# Reading an antibody interface with a viral Sushi domain

The starting design is an antibody Fv with no reliably predicted position on its target, a Sushi domain from the complement control protein of human herpesvirus 8 type P. Every structure and outcome here is a computed prediction, untested by experiment.

Target: KSCPNPGEIQNGKVIFHGGQDALKYGANISYVCNEGYFLVGREYVRYCMIGASGQMAWSSSPPFCEK

Starting design: VH: EVQLVESGGGLVQPGGSLRLSCAASGFTVSDDNMNWVRQAPGKGLEWVGEIFEKLFGGTTHYAESVKGRFTISRDDSKNSLYLQMNSLKTEDTAVYYCARLLKIFKELGQFKYAFDPWGQGTTVTVSS VL: DIVMTQTPLSLSVTPGQPASISCKSSQSLVSSSGKNYLNWVLQKPGQSPQRLIYEASTRFSGVPDRFSGSGSGTDFTLKISRVEAEDVGVYYCMQLYRGVTFGQGTKLEIK

The predicted pose of the binder on its target:
Amino acid sequence: KSCPNPGEIQNGKVIFHGGQDALKYGANISYVCNEGYFLVGREYVRYCMIGASGQMAWSSSPPFCEK
Amino acid sequence: EVQLVESGGGLVQPGGSLRLSCAASGFTVSDDNMNWVRQAPGKGLEWVGEIFEKLFGGTTHYAESVKGRFTISRDDSKNSLYLQMNSLKTEDTAVYYCARLLKIFKELGQFKYAFDPWGQGTTVTVSS
Amino acid sequence: DIVMTQTPLSLSVTPGQPASISCKSSQSLVSSSGKNYLNWVLQKPGQSPQRLIYEASTRFSGVPDRFSGSGSGTDFTLKISRVEAEDVGVYYCMQLYRGVTFGQGTKLEIK
């Protein structure tokens, strides 16, 4: 089972840590903002976990990058 | 136990440079978001800047008042955080603290954040 | 930058009486998940700052239950139900939603 695609982040990059297992249970993703942008929201690492309903979900909300 | 100890403060003339150190024990400094905060005499706390965990690129951010003059770095072999201060001004006179941004696990992978620990501070005086 | 404004800047309280400190931010500190990126920090005389409250209302381990935090978005309050002599110091709110910004501080004294 896999988490949904986490999408993109405007003015930044999503970094996947796991190669072919990047969306599996226990995987994590991280966010890095482009030069000159500030990460807002502090949730720069999200984990693929089992949510309260039993479905695979990324922890927390994605952050944003702002200048 | 986790601890942070700052050093390297002193007296310096305007326009000079100084490097502060922050030695960490009880945790690996490159695994956490690390911060510098300063306090001018008789004044409140002012954030100086941060450096993100190494795993997530080690990106730095700075307060506008120090941007371009101050640089935060780490040395993994010494488990230490540094603040390089250039082009110092009298308004940079302050006690400088380092602080870890503690990431507290909650439920469902959610986290809470707080500065813990703080170091004891090191004093920088910029005066003619 | 997010500006944090504390009121009052100074507070003189009789022991055993309550105290209340207000903190307002220039923009919302609540994320889409409902998390408030607002902490309270205490600096006792002659000491380094120490954590008190995180996420607006949660006491850090070892903080007495006479301290309580409330609020969301832009308006936050720290209350001490019964002030004790050991509570003397300067209280700062701080946001960590976008960078870090501290309020001006509120000096609590015993009268």
């Amino acid at each position: 089972k896999s988490c949904p695609n986490p999408g993109e982040i405007q003015n930044g990059k999503v970094i996947f840590h796991g190669g072919q297992d990047a969306l599996k249970y226990g995987a994590n993703i991280s966010y890095v903002c482009n030069e000159g942008y500030f990460l807002v929201g502090r949730e720069y690492v999200r984990y693929c976990m089992i949510g309260a309903s039993g479905q695979m979900a990324w922890s927390s909300s994605p952050p944003f990058c702002e200048k | 136990e986790v601890q942070l100890v700052e050093s390297g403060g002193g007296l310096v003339q305007p326009g000079g440079s100084l490097r502060l150190s922050c030695a960490a024990s009880g945790f690996t400094v490159s695994d956490d978001n690390m911060n510098w905060v300063r306090q001018a005499p008789g004044k409140g706390l002012e954030w100086v800047g941060e450096i993100f965990e190494k795993l997530f690129g080690g990106t730095t951010h700075y307060a506008e008042s120090v941007k371009g003059r101050f640089t935060i770095s780490r040395d993994d072999s010494k488990n230490s955080l540094y603040l390089q201060m250039n082009s110092l001004k009298t308004e940079d006179t302050a006690v400088y603290y380092c602080a870890r941004l503690l990431k507290i696990f909650k439920e469902l992978g959610q986290f809470k954040y707080a500065f813990d620990p703080w170091g004891q501070g090191t004093t920088v005086t910029v005066s003619s | 930058d997010i500006v944090m404004t504390q009121t009052p800047l100074s507070l003189s309280v009789t022991p055993g009486q309550p105290a209340s400190i207000s903190c307002k931010s220039s923009q919302s500190l609540v994320s889409s998940s409902g998390k408030n990126y607002l902490n309270w920090v205490l600096q006792k005389p002659g000491q380094s700052p120490q954590r008190l409250i995180y996420e607006a209302s949660t006491r850090f381990s070892g903080v007495p239950d006479r301290f309580s935090g409330s609020g969301s978005g832009t308006d936050f309050t720290l209350k001490i139900s019964r002030v004790e002599a050991e509570d003397v110091g300067v209280y700062y709110c701080m946001q960590l939603y976008r960078g870090v910004t501290f309020g001006q501080g509120t000096k609590l004294e015993i009268k």

Antibody residues are marked VH or VL, and unmarked residues belong to the target. Numbering runs sequentially along each chain. Each mutant is compared with the parent sequence, meaning the best design so far.

## 1. What do VH Y113F and VL S33N do?

Prediction: The mutant ranks as poorly as the parent sequence. Removing a hydroxyl from CDR-H3 and adding an amide to CDR-L1 leaves the placement uncertain.

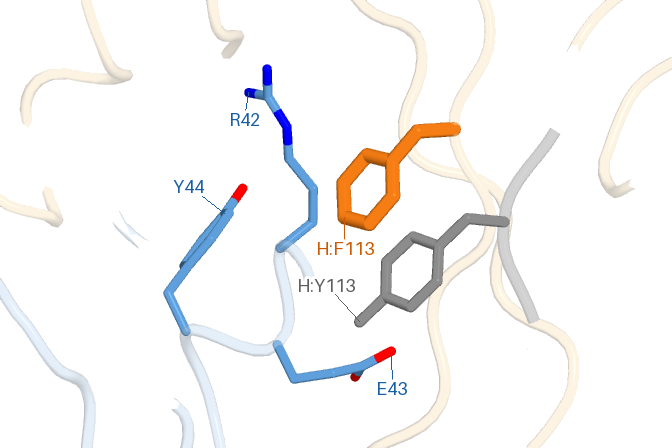
VH Y113F near R42, E43 and Y44, with the old side chain gray, the new one orange and target residues blue. Throughout, dashed lines are the polar contacts of just the one model drawn; only those that persist from model to model count as bonds in the text.

## 2. What if VH L55I accompanies VL S33N?

Prediction: The ranking stays just as low. Isoleucine moves a branch point in CDR-H2, but there is still no dependable interface to interpret.

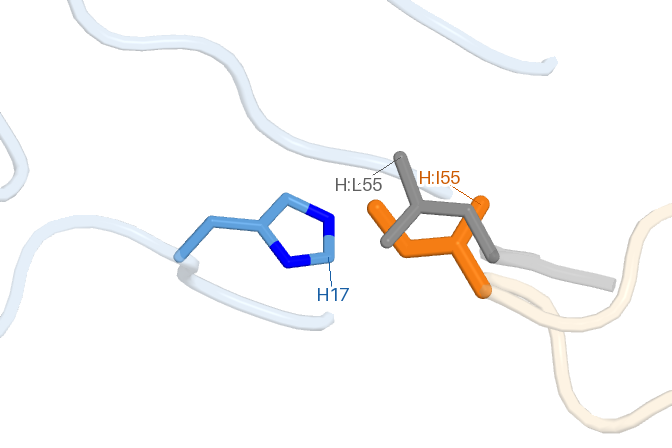
VH L55I beside target H17.

## 3. How do VH K103S and F111W fare?

Prediction: They rank about level with the parent sequence, which stays. CDR-H3 loses a positive charge and gains a larger ring without settling onto the target.

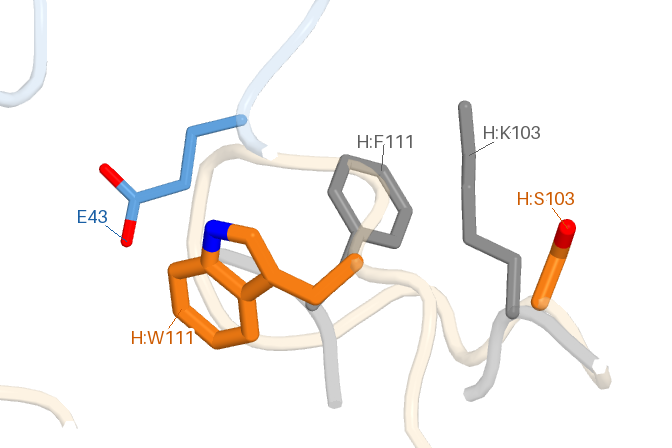
VH K103S and F111W with target E43, the old binder overlaid on the new pose.

## 4. What about VL Y97A and R98V?

Prediction: This pair does equally poorly in silico. Small hydrophobic groups replace a ring and a charge in CDR-L3, and the docking remains unresolved.

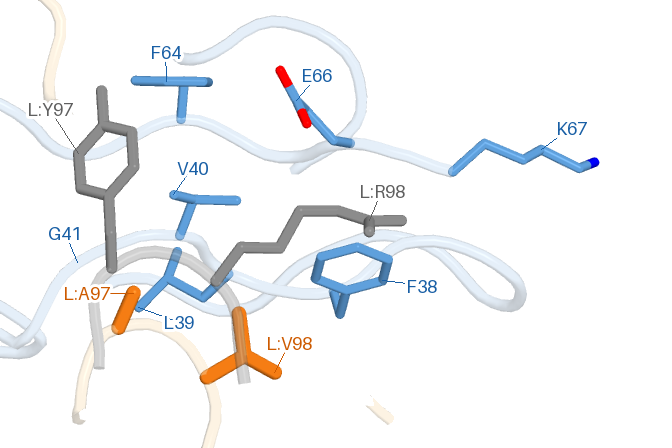
VL Y97A and R98V with target F38, V40, G41 and E66.

## 5. What follows from VH E53F and VL G99V?

Prediction: The poor ranking is unchanged. CDR-H2 and CDR-L3 both become more hydrophobic, yet no convincing orientation emerges.

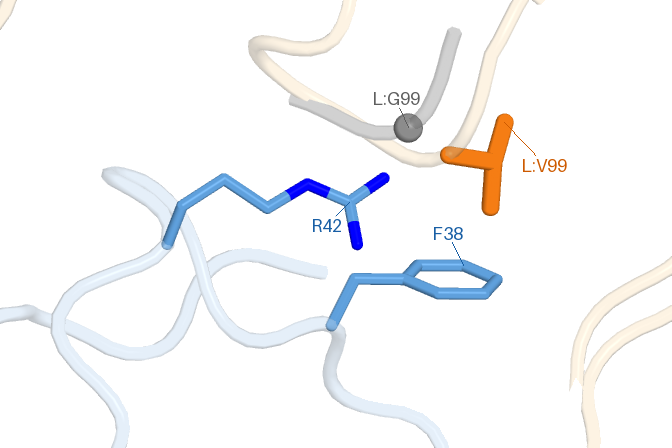
VL G99V near target F38 and R42.

## 6. Where do VH E50F and F111V rank?

Prediction: They rank as low as the starting design, which remains the parent sequence. Adding a ring to CDR-H2 and removing one from CDR-H3 yields no trustworthy contacts.

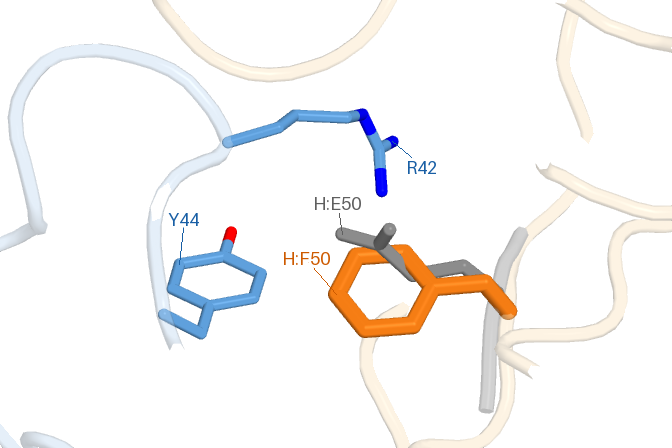
VH E50F with target R42 and Y44, the old binder overlaid on the new pose.

## 7. What happens with VH G57L and G109F?

Prediction: The pair is predicted to strengthen binding and becomes the parent sequence. The Fv now takes a defined position, with VH F109 in CDR-H3 resting against Y47 and M49. A phenyl ring suits these aromatic and sulfur-containing neighbours, whereas glycine offers them no side chain.

VH L57 makes no consistent contact, which points toward VH F109 as the contributor. However, replacing either glycine could stiffen its loop, and neither replacement is tested alone.

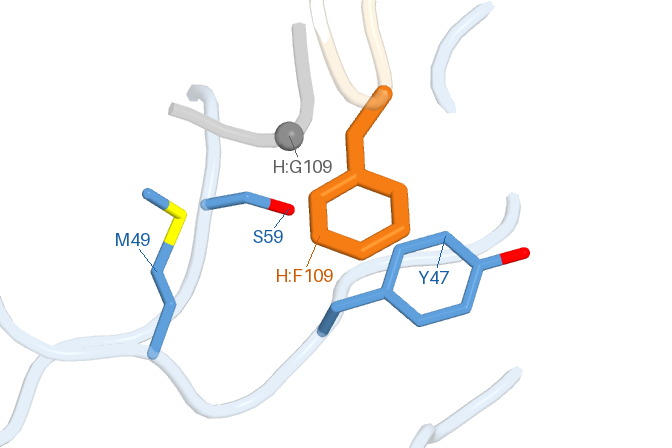
VH G109F with target Y47, M49 and S59.

## 8. How do VH Y113F and VL S33N behave in this background?

Prediction: The mutant probably ranks worse and is set aside. VH F113 still lies against R42 but lacks the hydroxyl that bonded to its backbone. VL N33 reaches S60, where serine had no regular partner, while VL K35 loses its salt bridge to E43. Either polar loss could matter.

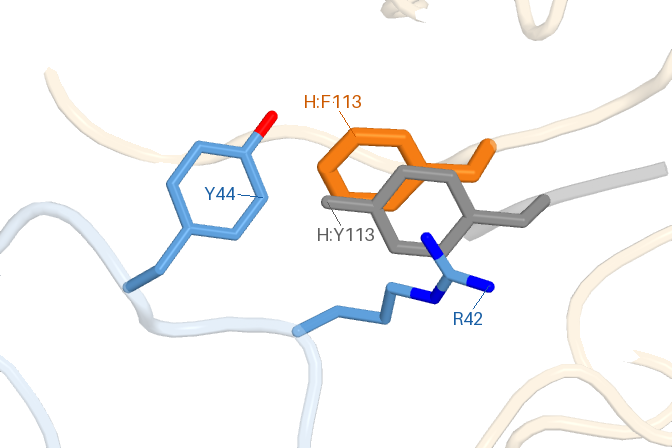
VH Y113F beside target R42 and Y44.

## 9. What is the effect of VH N33E and F109I?

Prediction: The mutant ranks far worse and is dropped. In the parent sequence, VH N33 hydrogen-bonds to Y44 and VH F109 covers Y47 and M49. With a longer, charged group at one site and no ring at the other, the Fv loses its defined position. Either replacement may be responsible.

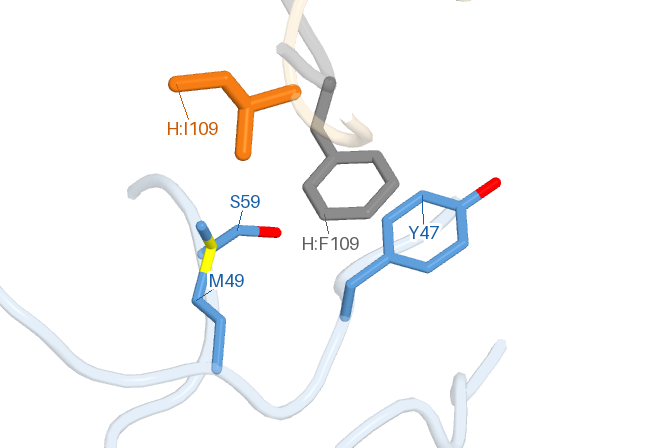
VH F109I with target Y47, M49 and S59.

## 10. How do VH F52R and VL R98M compare?

Prediction: They probably underperform in silico, so the parent sequence stands. VH F52 nestles against L39 and Y44, while arginine there brings a positive charge close to R42, plausibly repelling it. VL M98 retains contact with F38 but gives up V40, the E66 salt bridge and a hydrogen bond to the K67 backbone. New contacts elsewhere, including VH L57 with V32, apparently fail to compensate.

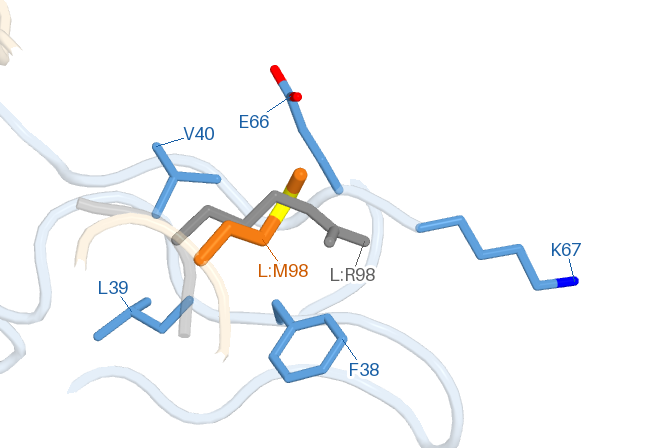
VL R98M with target F38, V40, E66 and K67.

## 11. What comes of VH F109G and VL K35N?

Prediction: These replacements are expected to weaken binding and are not kept. They remove the ring against Y47 and M49 and the charge paired with E43, and the placement becomes uncertain again. This fits an anchoring role for VH F109, though the lost salt bridge may contribute.

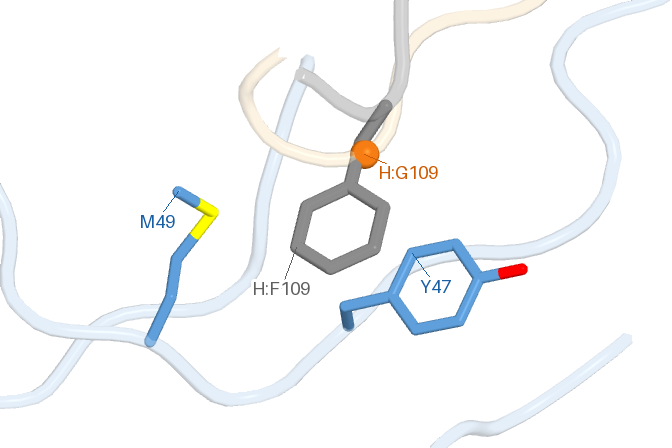
VH F109G beside target Y47 and M49.

## 12. What do VH F56A and Q110T change?

Prediction: The mutant ranks far better and becomes the parent sequence. VH F56 touched S30, Y31, V32, L39 and Y44, and alanine keeps only Y44. However, VH L57 now reaches V32, and VH H61 hydrogen-bonds to the L39 backbone, so the bulky ring may have kept its neighbours from seating properly.

VH T110 has no lasting contact, where glutamine merely grazed S60. Its share of the gain is unknown.

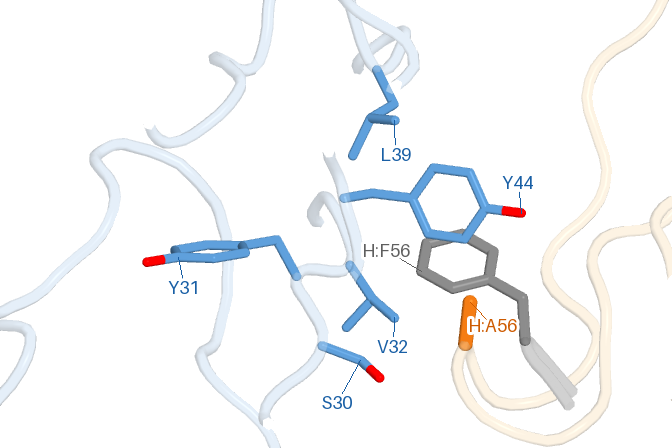
VH F56A with target S30, Y31, V32, L39 and Y44.

## 13. How do VH L55I and VL S33N fare here?

Prediction: The ranking barely moves, and the parent sequence stays. VH I55 preserves leucine's contact with H17 and its hydrogen bonds to H17 and S30, which use the antibody backbone and so need no particular side chain. VL N33 exchanges a hydrogen bond to E43 for one to S60, perhaps an even trade.

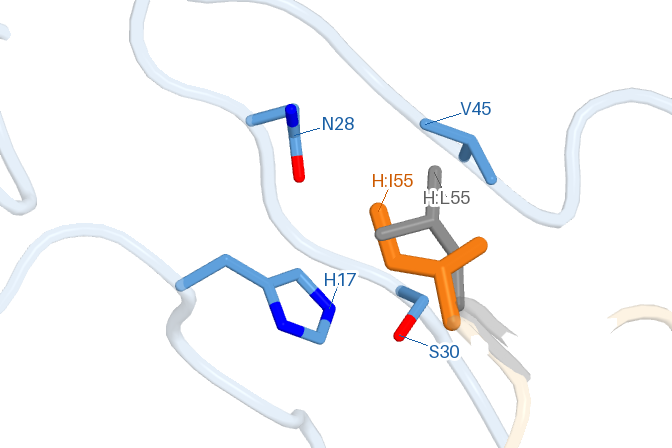
VH L55I with target H17, N28, S30 and V45.

## 14. What about VH E50W and Y113Q?

Prediction: This mutant underperforms in silico and is discarded. Both new side chains touch R42, but the VH E50 salt bridge and the VH Y113 bond to its backbone disappear. VH L101 also loses R42, and VH H61 loses its bond to L39. Simple contact seems a poor substitute for pairing the arginine's charge.

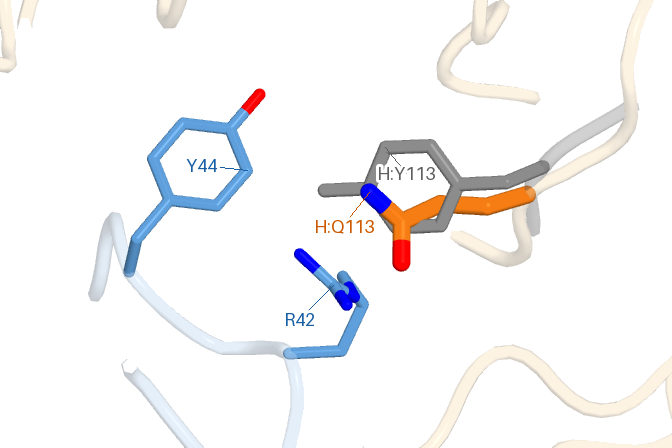
VH Y113Q beside target R42 and Y44.

## 15. Where do VH L57W and Y113A land?

Prediction: They rank far worse, leaving the parent sequence in place. VH W57 adds S30 to leucine's contacts with I15 and V32, while VH A113 no longer reaches R42. The Fv shifts, separating VH W47 from F38, VH F52 from L39 and VH L55 from H17, although other contacts form. Added bulk in CDR-H2, a gap beside R42, or both could drive the movement.

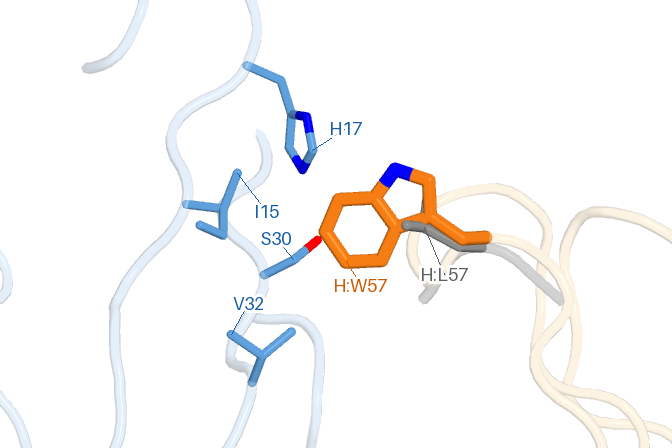
VH L57W with target I15, H17, S30 and V32, the old binder overlaid on the new pose.

## 16. What happens with VH F105E and Y113F?

Prediction: The mutant slightly outperforms the parent sequence in silico and is kept. VH position 105 has no persistent target contact before or after. VH F113 stays against R42 but loses the hydrogen bond to its backbone. These contacts do not explain the small gain.

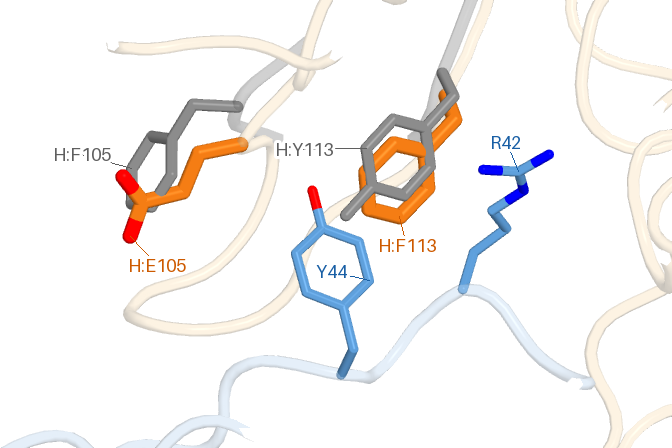
VH F105E and Y113F with target R42 and Y44.

## What the predictions favor

Mutant 16 is the best design overall and ranks far better than the start, with a confidently modelled interface. It carries VH F56A, G57L, F105E, G109F, Q110T and Y113F.

Final design: VH: EVQLVESGGGLVQPGGSLRLSCAASGFTVSDDNMNWVRQAPGKGLEWVGEIFEKLALGTTHYAESVKGRFTISRDDSKNSLYLQMNSLKTEDTAVYYCARLLKIEKELFTFKFAFDPWGQGTTVTVSS VL: DIVMTQTPLSLSVTPGQPASISCKSSQSLVSSSGKNYLNWVLQKPGQSPQRLIYEASTRFSGVPDRFSGSGSGTDFTLKISRVEAEDVGVYYCMQLYRGVTFGQGTKLEIK

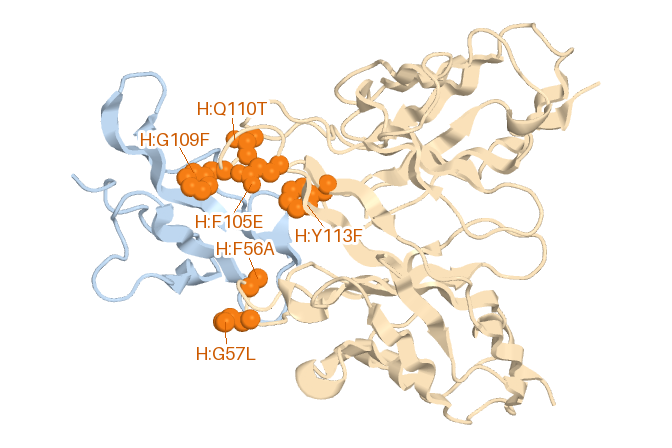
The final complex, with the target pale blue, the binder pale orange and side chains that differ from the start as orange spheres.

The predictions favor surrounding R42 with an acid at VH 50, an aromatic ring at VH 113 and backbone hydrogen bonds from VL L96 and VL G99. The tyrosine hydroxyl at VH 113 appears dispensable in at least one background. Positive side chains suit the target's acids, with VL K35 pairing with E43 and VL R98 with E66.

For the hydrophobic surfaces, they favor phenylalanine at VH 109 against Y47 and M49, phenylalanine at VH 52 against L39 and Y44, and leucine at VH 57 against I15 and V32, next to a small residue at VH 56. VH N33 and VH E53 give Y44 polar partners.

They disfavor breaking the salt bridges, placing positive charge beside R42, removing the rings at VH 109 or VH 113, and crowding VH 56 or VH 57. Because every mutant combines replacements, each preference for a single position remains an inference.